# Nanobody variants against a glutaredoxin

The target is glutaredoxin from Gammaproteobacteria.

Target sequence: MSNIIIYTTAYCPYCVHAKRLLDSKTIEYTEISVGSDPTKRADMMQKSQRRTVPQIFNGDTHIGDCMELYGFESDGTLDKLLA

Starting nanobody, numbered sequentially along the chain: EVQLVESGGGLVQPGGSLRLSCAASGRTDSIINSAWYRQAPGKGRELVAGILRGLGIDYADSVKGRFTISRDNAKNTLYLQMNSLRPEDTAVYYCVAFTRPDDDSEFYPWLHYAYWGQGTLVTVSS

The predicted pose of the binder on its target:
């Protein structure tokens, strides 16, 4: 069973777009809002080495941002990363 | 800084059409993403349609095939053509522009540079 985590902020359109892809694959995920929590923002930035949302993880493995998620879907590797 | 003014809302019967407009002014050259959100009574704001740099146009499933987002760059105006309207489309519709931030901070603040219009009410009722 995967442990999919997505870091988001409110009203982020890339976050919505990323969640739509995950929903289309019936993936259960935990959404962590970082907009009002500087500790969670720092954690996301440290773990991903990125300063943007969304950031998607499977457990401790960083999958990527919205663009990367869709890229993996288009090249056929995303299902394995989400497993 | 960007200012956004929506227009085109109103009362319409089910099956009808409306076209919303969103005129942008100010630092419009800094806009990188444009979107329409809506807020129905008692609900949160939801993304209806967006033009997203790198990804193109995205629509909520509930509006696909009925709504069309477009932009006229010469007029700095974002449009939402709404066809086959249903009572559940009743909401305040907000235009949103997302800009690229100039500063570099601990958390990259471009997601905090969302500029919202005042909203325009769309009521779909017999």
């Amino acid at each position: 069973m995967s442990n999919i985590i997505i870091y988001t902020t409110a009203y982020c359109p890339y976050c919505v777009h990323a969640k739509r892809l995950l929903d289309s694959k019936t993936i259960e995920y935990t959404e962590i809002s970082v907009g009002s929590d500087p500790t969670k923002r720092a954690d996301m930035m440290q773990k991903s080495q990125r300063r943007t949302v969304p950031q998607i993880f499977n457990g401790d493995t960083h999958i990527g941002d919205c663009m990367e998620l869709y890229g993996f879907e288009s090249d056929g590797t995303l299902d394995k990363l989400l497993a | 800084e960007v200012q956004l003014v929506e227009s085109g809302g109103g009362l319409v019967q089910p099956g009808g059409s409306l076209r919303l407009s969103c005129a942008a002014s100010g630092r419009t050259d800094s806009i990188i993403n444009s979107a329409w959100y809506r807020q129905a009574p008692g609900k949160g704001r939801e993304l209806v349609a967006g033009i997203l740099r790198g990804l193109g146009i995205d629509y909520a499933d509930s509006v696909k095939g009925r709504f069309t987002i477009s932009r006229d760059n010469a007029k700095n105006t974002l449009y939402l053509q709404m066809n086959s309207l249903r009572p559940e489309d009743t909401a305040v519709y907000y235009c949103v522009a997302f800009t690229r931030p100039d500063d570099d901070s601990e958390f990259y603040p471009w997601l905090h540079y969302a500029y919202w219009g005042q909203g325009t009410l769309v009521t779909v009722s017999s």

Every structure and outcome here reflects a model's prediction of the interface, not a laboratory measurement.

## 1. S105R

S105R, in the binder's CDR3, ranks about the same as the starting design, which remains the incumbent. Serine and arginine both make a backbone hydrogen bond to target Arg51, an interaction that needs no particular side chain. The binder's Asp104 gains a backbone hydrogen bond to Arg51 as well, with no evident benefit.

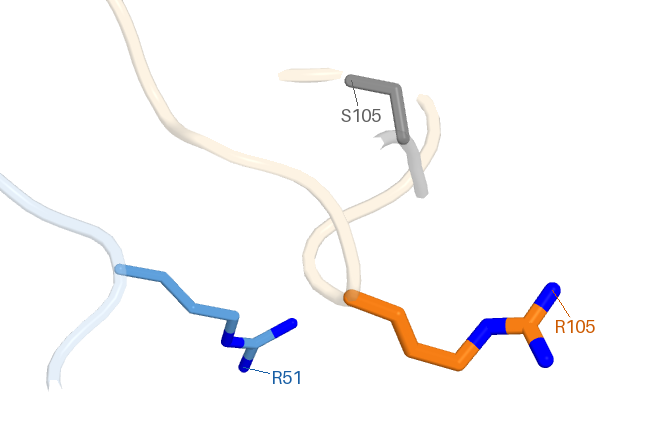
S105R beside target Arg51, with the old binder laid onto the new pose, the old side chain in gray, the new one in orange and the target in blue. The close-ups each come from a single predicted structure, whose polar contacts are dashed; the text goes by what most predictions agree on, which may be fewer bonds.

## 2. P109D

P109D replaces a CDR3 proline with aspartate and is predicted to bind better, so this variant becomes the incumbent. Proline has no stable contact with the target, and aspartate only grazes target Thr9 and Gly35. The clearer change is at binder Phe107, which now also rests against target Thr9 and Val53. Removing proline's backbone constraint may let the loop seat that ring more fully.

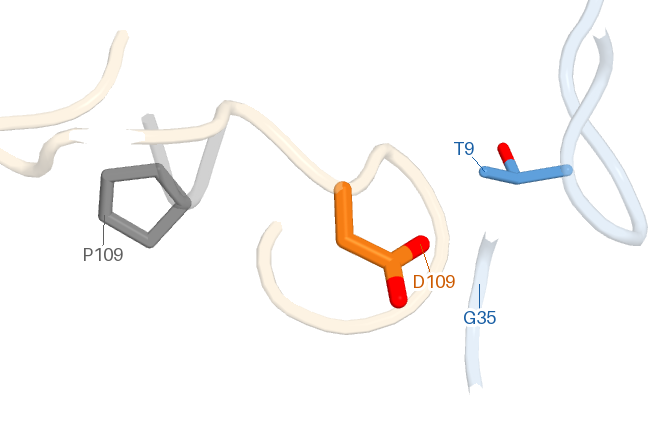
P109D near target Thr9 and Gly35, with the old binder laid onto the new pose.

## 3. W110Y

W110Y, also in CDR3, ranks better and is carried forward with P109D. Tyrosine keeps the tryptophan's packing against target Cys12, Pro13 and Tyr14 and adds Val53, which suggests that the smaller ring fits this surface more comfortably. The gain comes despite lost packing between binder Leu52 and target His17, binder Leu55 and target Cys66, and binder Asp58 and target Arg20.

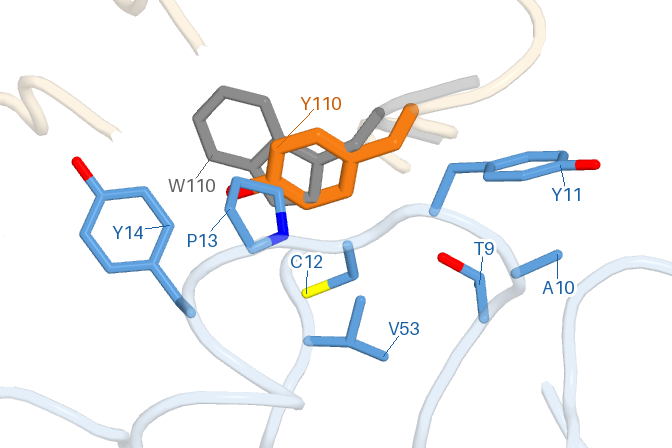
W110Y with target residues Thr9 through Tyr14 and Val53.

## 4. F107R

With F107R in CDR3, predicted affinity is far lower, and the incumbent stays. Phe107 lies among target Thr9, Val34, Arg41, Met44, Met45, Arg51 and Val53. The arginine variant cannot be placed reliably on the target, so its contacts are unknown. A positive charge is probably a poor match for a site lined with valines, methionines and other arginines.

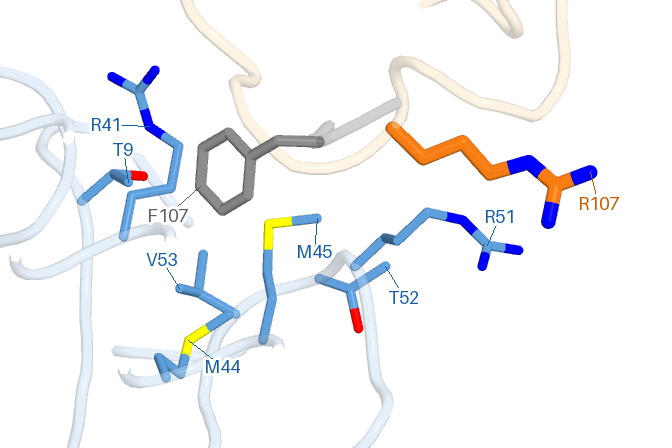
F107R laid onto the earlier design's pose, with target residues including Arg41, Met44, Met45 and Arg51.

## 5. S105G

S105G removes a CDR3 side chain and is computed to be unfavorable, so serine is kept. The backbone hydrogen bond to target Arg51 gives way to a glancing contact. Since serine and arginine both support that bond, glycine's extra flexibility may be what lets it slip.

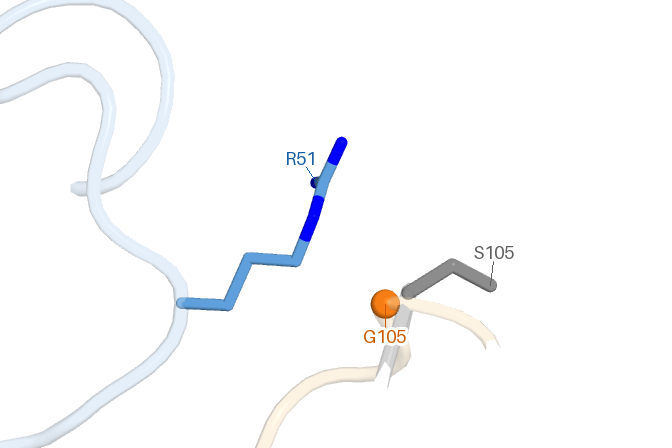
S105G next to target Arg51.

## 6. D109G

The CDR3 edit D109G ranks far worse than the incumbent and is dropped. Asp109 only brushes target Thr9 and Gly35, yet the glycine variant has no dependable predicted binding geometry. Such light contacts hardly explain so large a loss. The position may instead shape the loop, with proline too restrictive and glycine too loose.

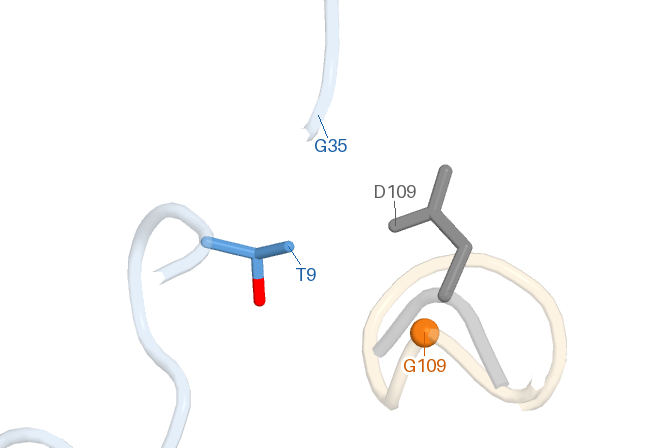
D109G with target Thr9 and Gly35.

## 7. L52F

L52F puts an aromatic ring into CDR2 and is far inferior by the score, so leucine stays. Both side chains lie against target Pro13 and Tyr14, but in the variant the binder's framework residue Leu47 loses its packing against Pro13. The bulkier ring may disturb the fit around this target helix.

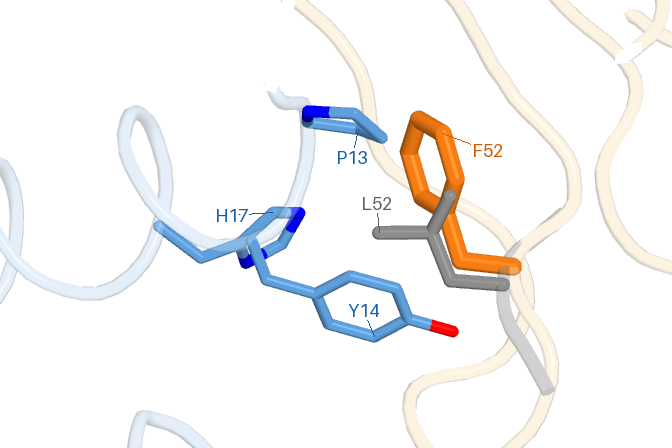
L52F with target Pro13, Tyr14 and His17.

## 8. G54R

G54R, in CDR2, is predicted to bind better and joins P109D and W110Y in the incumbent. Glycine scarcely reaches target Met67, whereas arginine packs against Met67 and Tyr14, makes a backbone hydrogen bond to Tyr14 and forms a salt bridge with target Asp65. Its long aliphatic stem and charged tip seem well suited to a nonpolar patch beside an acid.

In exchange, binder Asn33 and Leu55 stop packing against target Tyr14, and binder Asp58 loses its hydrogen bond to target His17.

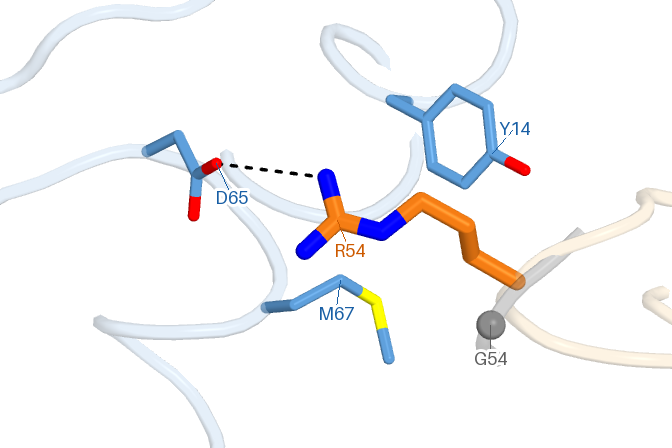
G54R with target Tyr14, Asp65 and Met67.

## 9. F107W

F107W enlarges a CDR3 ring and ranks far worse, leaving the incumbent in place. Tryptophan keeps all of phenylalanine's partners and adds target Thr52, while binder Asp58 gains packing and a hydrogen bond with target His17. However, binder Arg54 loses its salt bridge to target Asp65, along with its packing and backbone hydrogen bond to Tyr14. Accommodating the larger ring may shift the binder at the expense of CDR2.

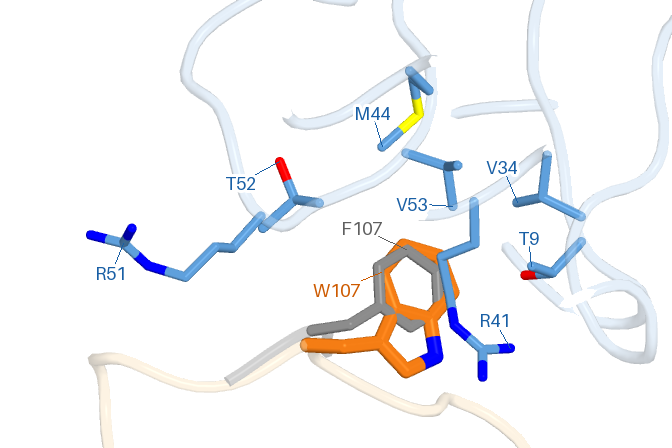
F107W among target Thr9, Val34, Arg41, Met44, Arg51, Thr52 and Val53.

## 10. D109E

D109E lengthens a CDR3 acid by one methylene group, and predicted affinity is much lower, so aspartate is retained. Where aspartate merely skims target Thr9 and Gly35, glutamate packs against target Arg41 and forms a salt bridge with it. Binder Leu55 also regains target Tyr14, and binder Asp58 its hydrogen bond to target His17.

Meanwhile, binder Ser105 loses its backbone hydrogen bond to target Arg51, and binder Phe107 loses target Thr9 and Val34. The new salt bridge may pull the loop out of a more valuable arrangement.

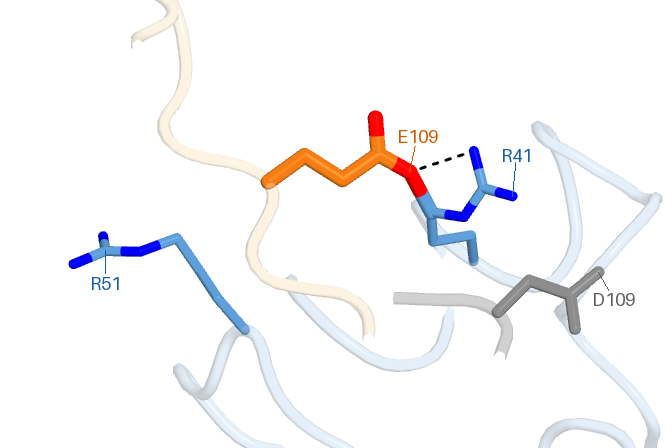
D109E with target Arg41 and Arg51, the old binder laid onto the new pose.

## 11. F107M

F107M, in CDR3, is computed to be strongly unfavorable and is not kept. Methionine still meets target Val34, Arg41, Met44, Met45 and Val53, but lacks phenylalanine's contacts with Thr9 and Arg51. Hydrophobicity alone appears insufficient, perhaps because a flexible chain cannot fill the site as a flat ring does.

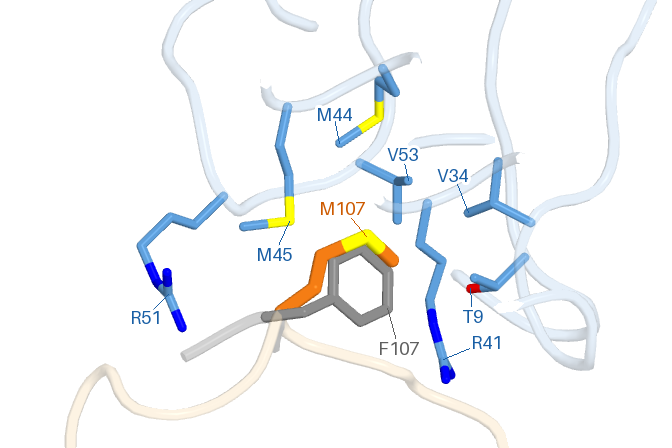
F107M among target Thr9, Val34, Arg41, Met44, Met45, Arg51 and Val53.

## 12. F107Y

F107Y adds a hydroxyl to the same ring and is predicted to bind far worse, so phenylalanine stays. Tyrosine retains target Val34, Arg41, Met44 and Met45 but loses Thr9, Arg51 and Val53. The hydroxyl needs both room and a polar partner, and it may displace the ring for lack of either.

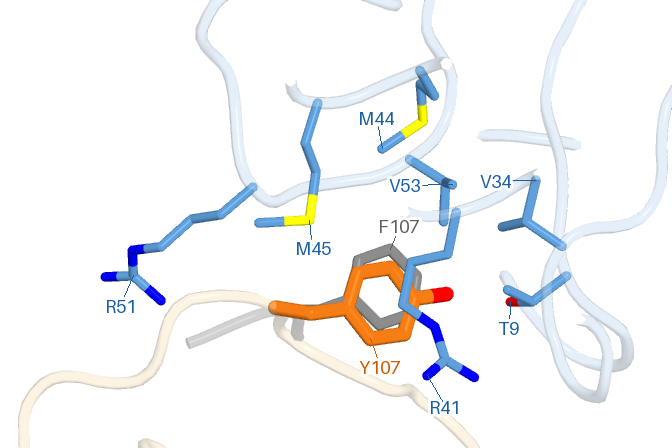
F107Y among target Thr9, Val34, Arg41, Met44, Met45, Arg51 and Val53.

## 13. Y108H

The CDR3 variant Y108H is far inferior by the score and is set aside. Both residues form the same hydrogen bond from their backbone to that of target Arg51, and in the variant binder Tyr110 picks up packing against target Tyr14, a contact that comes and goes between models. The contacts do not explain the loss.

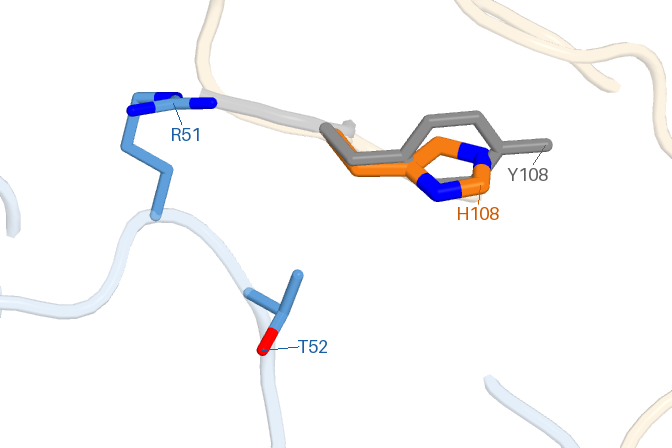
Y108H beside target Arg51 and Thr52.

## 14. D58N

D58N neutralizes a CDR2 acid and ranks worse, so the incumbent is unchanged. Aspartate forms a salt bridge with target Arg20, while asparagine instead packs against target His17 and hydrogen bonds to it. On this helix, the charge pair seems to be worth more than the neutral contacts that replace it.

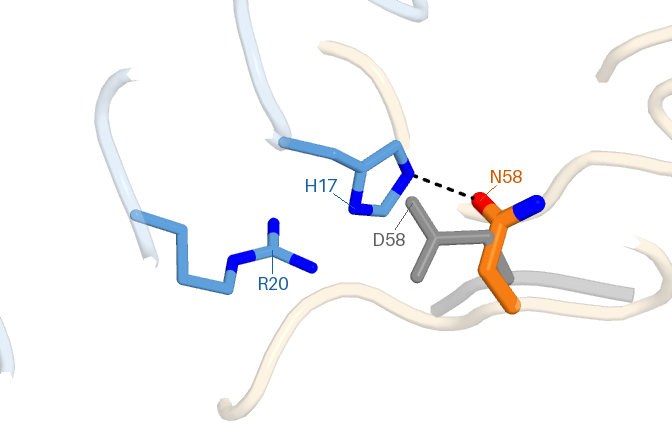
D58N with target His17 and Arg20.

## 15. E106W

With E106W in CDR3, predicted affinity is far lower, and glutamate is kept. Glutamate makes only marginal contact with target Arg51, and tryptophan is similarly peripheral to Arg51 and Thr52. Binder Asp58 gains a hydrogen bond to target His17. These contacts leave the result unexplained, although removing a negative charge near Arg51 could contribute.

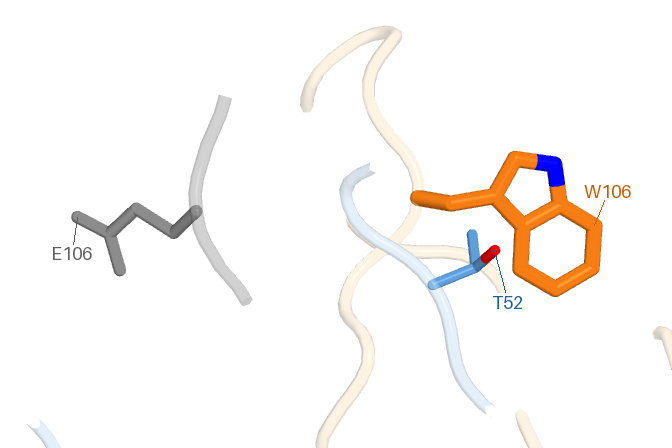
E106W near target Thr52, with the old binder laid onto the new pose.

## 16. F98H

F98H, at the base of CDR3, is computed to be highly unfavorable and is discarded. Histidine sits against target Pro13 as phenylalanine does, and binder Asp58 gains a hydrogen bond to target His17, so no lost contact accounts for the drop. A smaller, more polar ring may simply be a poorer partner for proline's nonpolar surface.

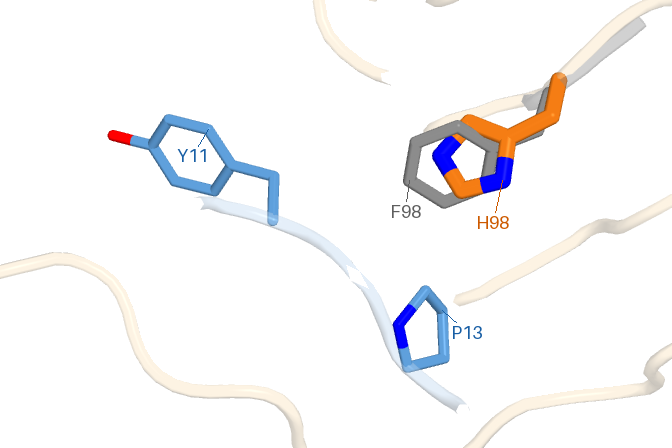
F98H with target Tyr11 and Pro13.

## 17. L52F with Arg54 present

L52F, now made in a CDR2 that carries Arg54, again ranks far worse, and the incumbent stands. Leucine contacts target Pro13 and Tyr14, whereas phenylalanine here keeps only Pro13. A large loss in both backgrounds suggests that the ring itself fits this position poorly.

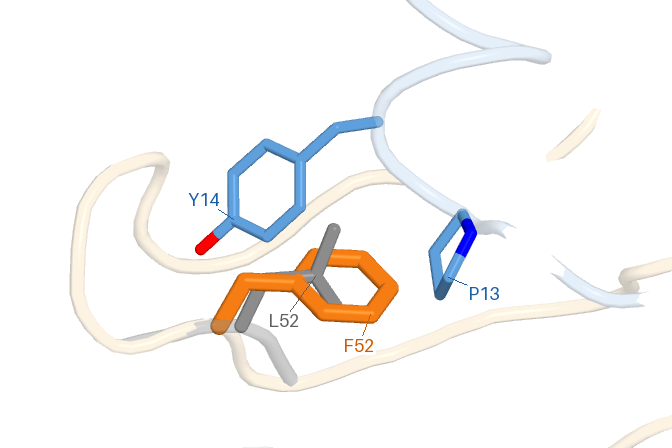
L52F with target Pro13 and Tyr14.

## Final design

The best design overall carries P109D, W110Y and G54R. It ranks far better than the start, and its interface is predicted with confidence.

Final sequence: EVQLVESGGGLVQPGGSLRLSCAASGRTDSIINSAWYRQAPGKGRELVAGILRRLGIDYADSVKGRFTISRDNAKNTLYLQMNSLRPEDTAVYYCVAFTRPDDDSEFYDYLHYAYWGQGTLVTVSS

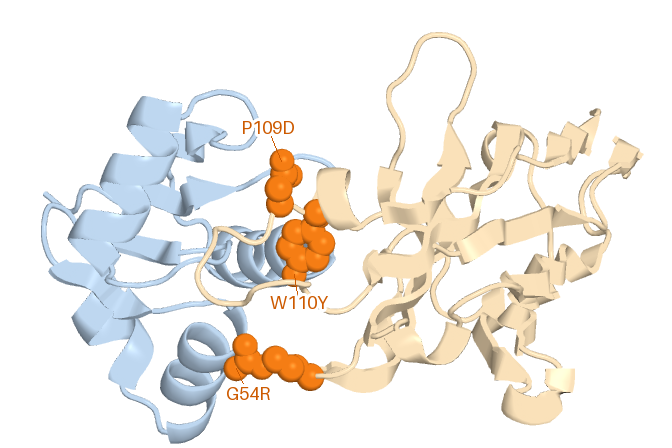
The whole final complex, with the target in pale blue, the binder in pale orange and the side chains from G54R, P109D and W110Y as orange spheres.

## What this target wants from a binder

The predictions favor phenylalanine at binder position 107, in the site formed around target Val34, Met44, Met45 and Val53. Arginine, tryptophan, methionine and tyrosine all rank far worse. The surrounding loop holds target Arg51 through backbone hydrogen bonds from positions 105 and 108, and it does best with serine or arginine at 105, glutamate at 106, tyrosine at 108 and aspartate at 109.

Around target Pro13, the predictions favor closely sized nonpolar or aromatic side chains on the binder: leucine over phenylalanine at 52, phenylalanine over histidine at 98 and tyrosine over tryptophan at 110. In CDR2 they also favor complementary charges, with binder Arg54 facing target Asp65 and binder Asp58 facing target Arg20.

The rest of the modelled interface is untested by these edits. Binder Tyr37, Arg45, Leu111 and Trp116 surround target Tyr11, and binder Asn33 hydrogen bonds to target Tyr14. Binder Leu47 covers target Pro13 and Val16, while binder Leu55 lies against target His17 and Met67.

The predictions argue against glycine at binder positions 105 and 109, extra bulk at 52, 106 and 107, and loss of the charge at 58. They also disfavor edits such as F107W and D109E, which gain a local contact while giving up established ones elsewhere.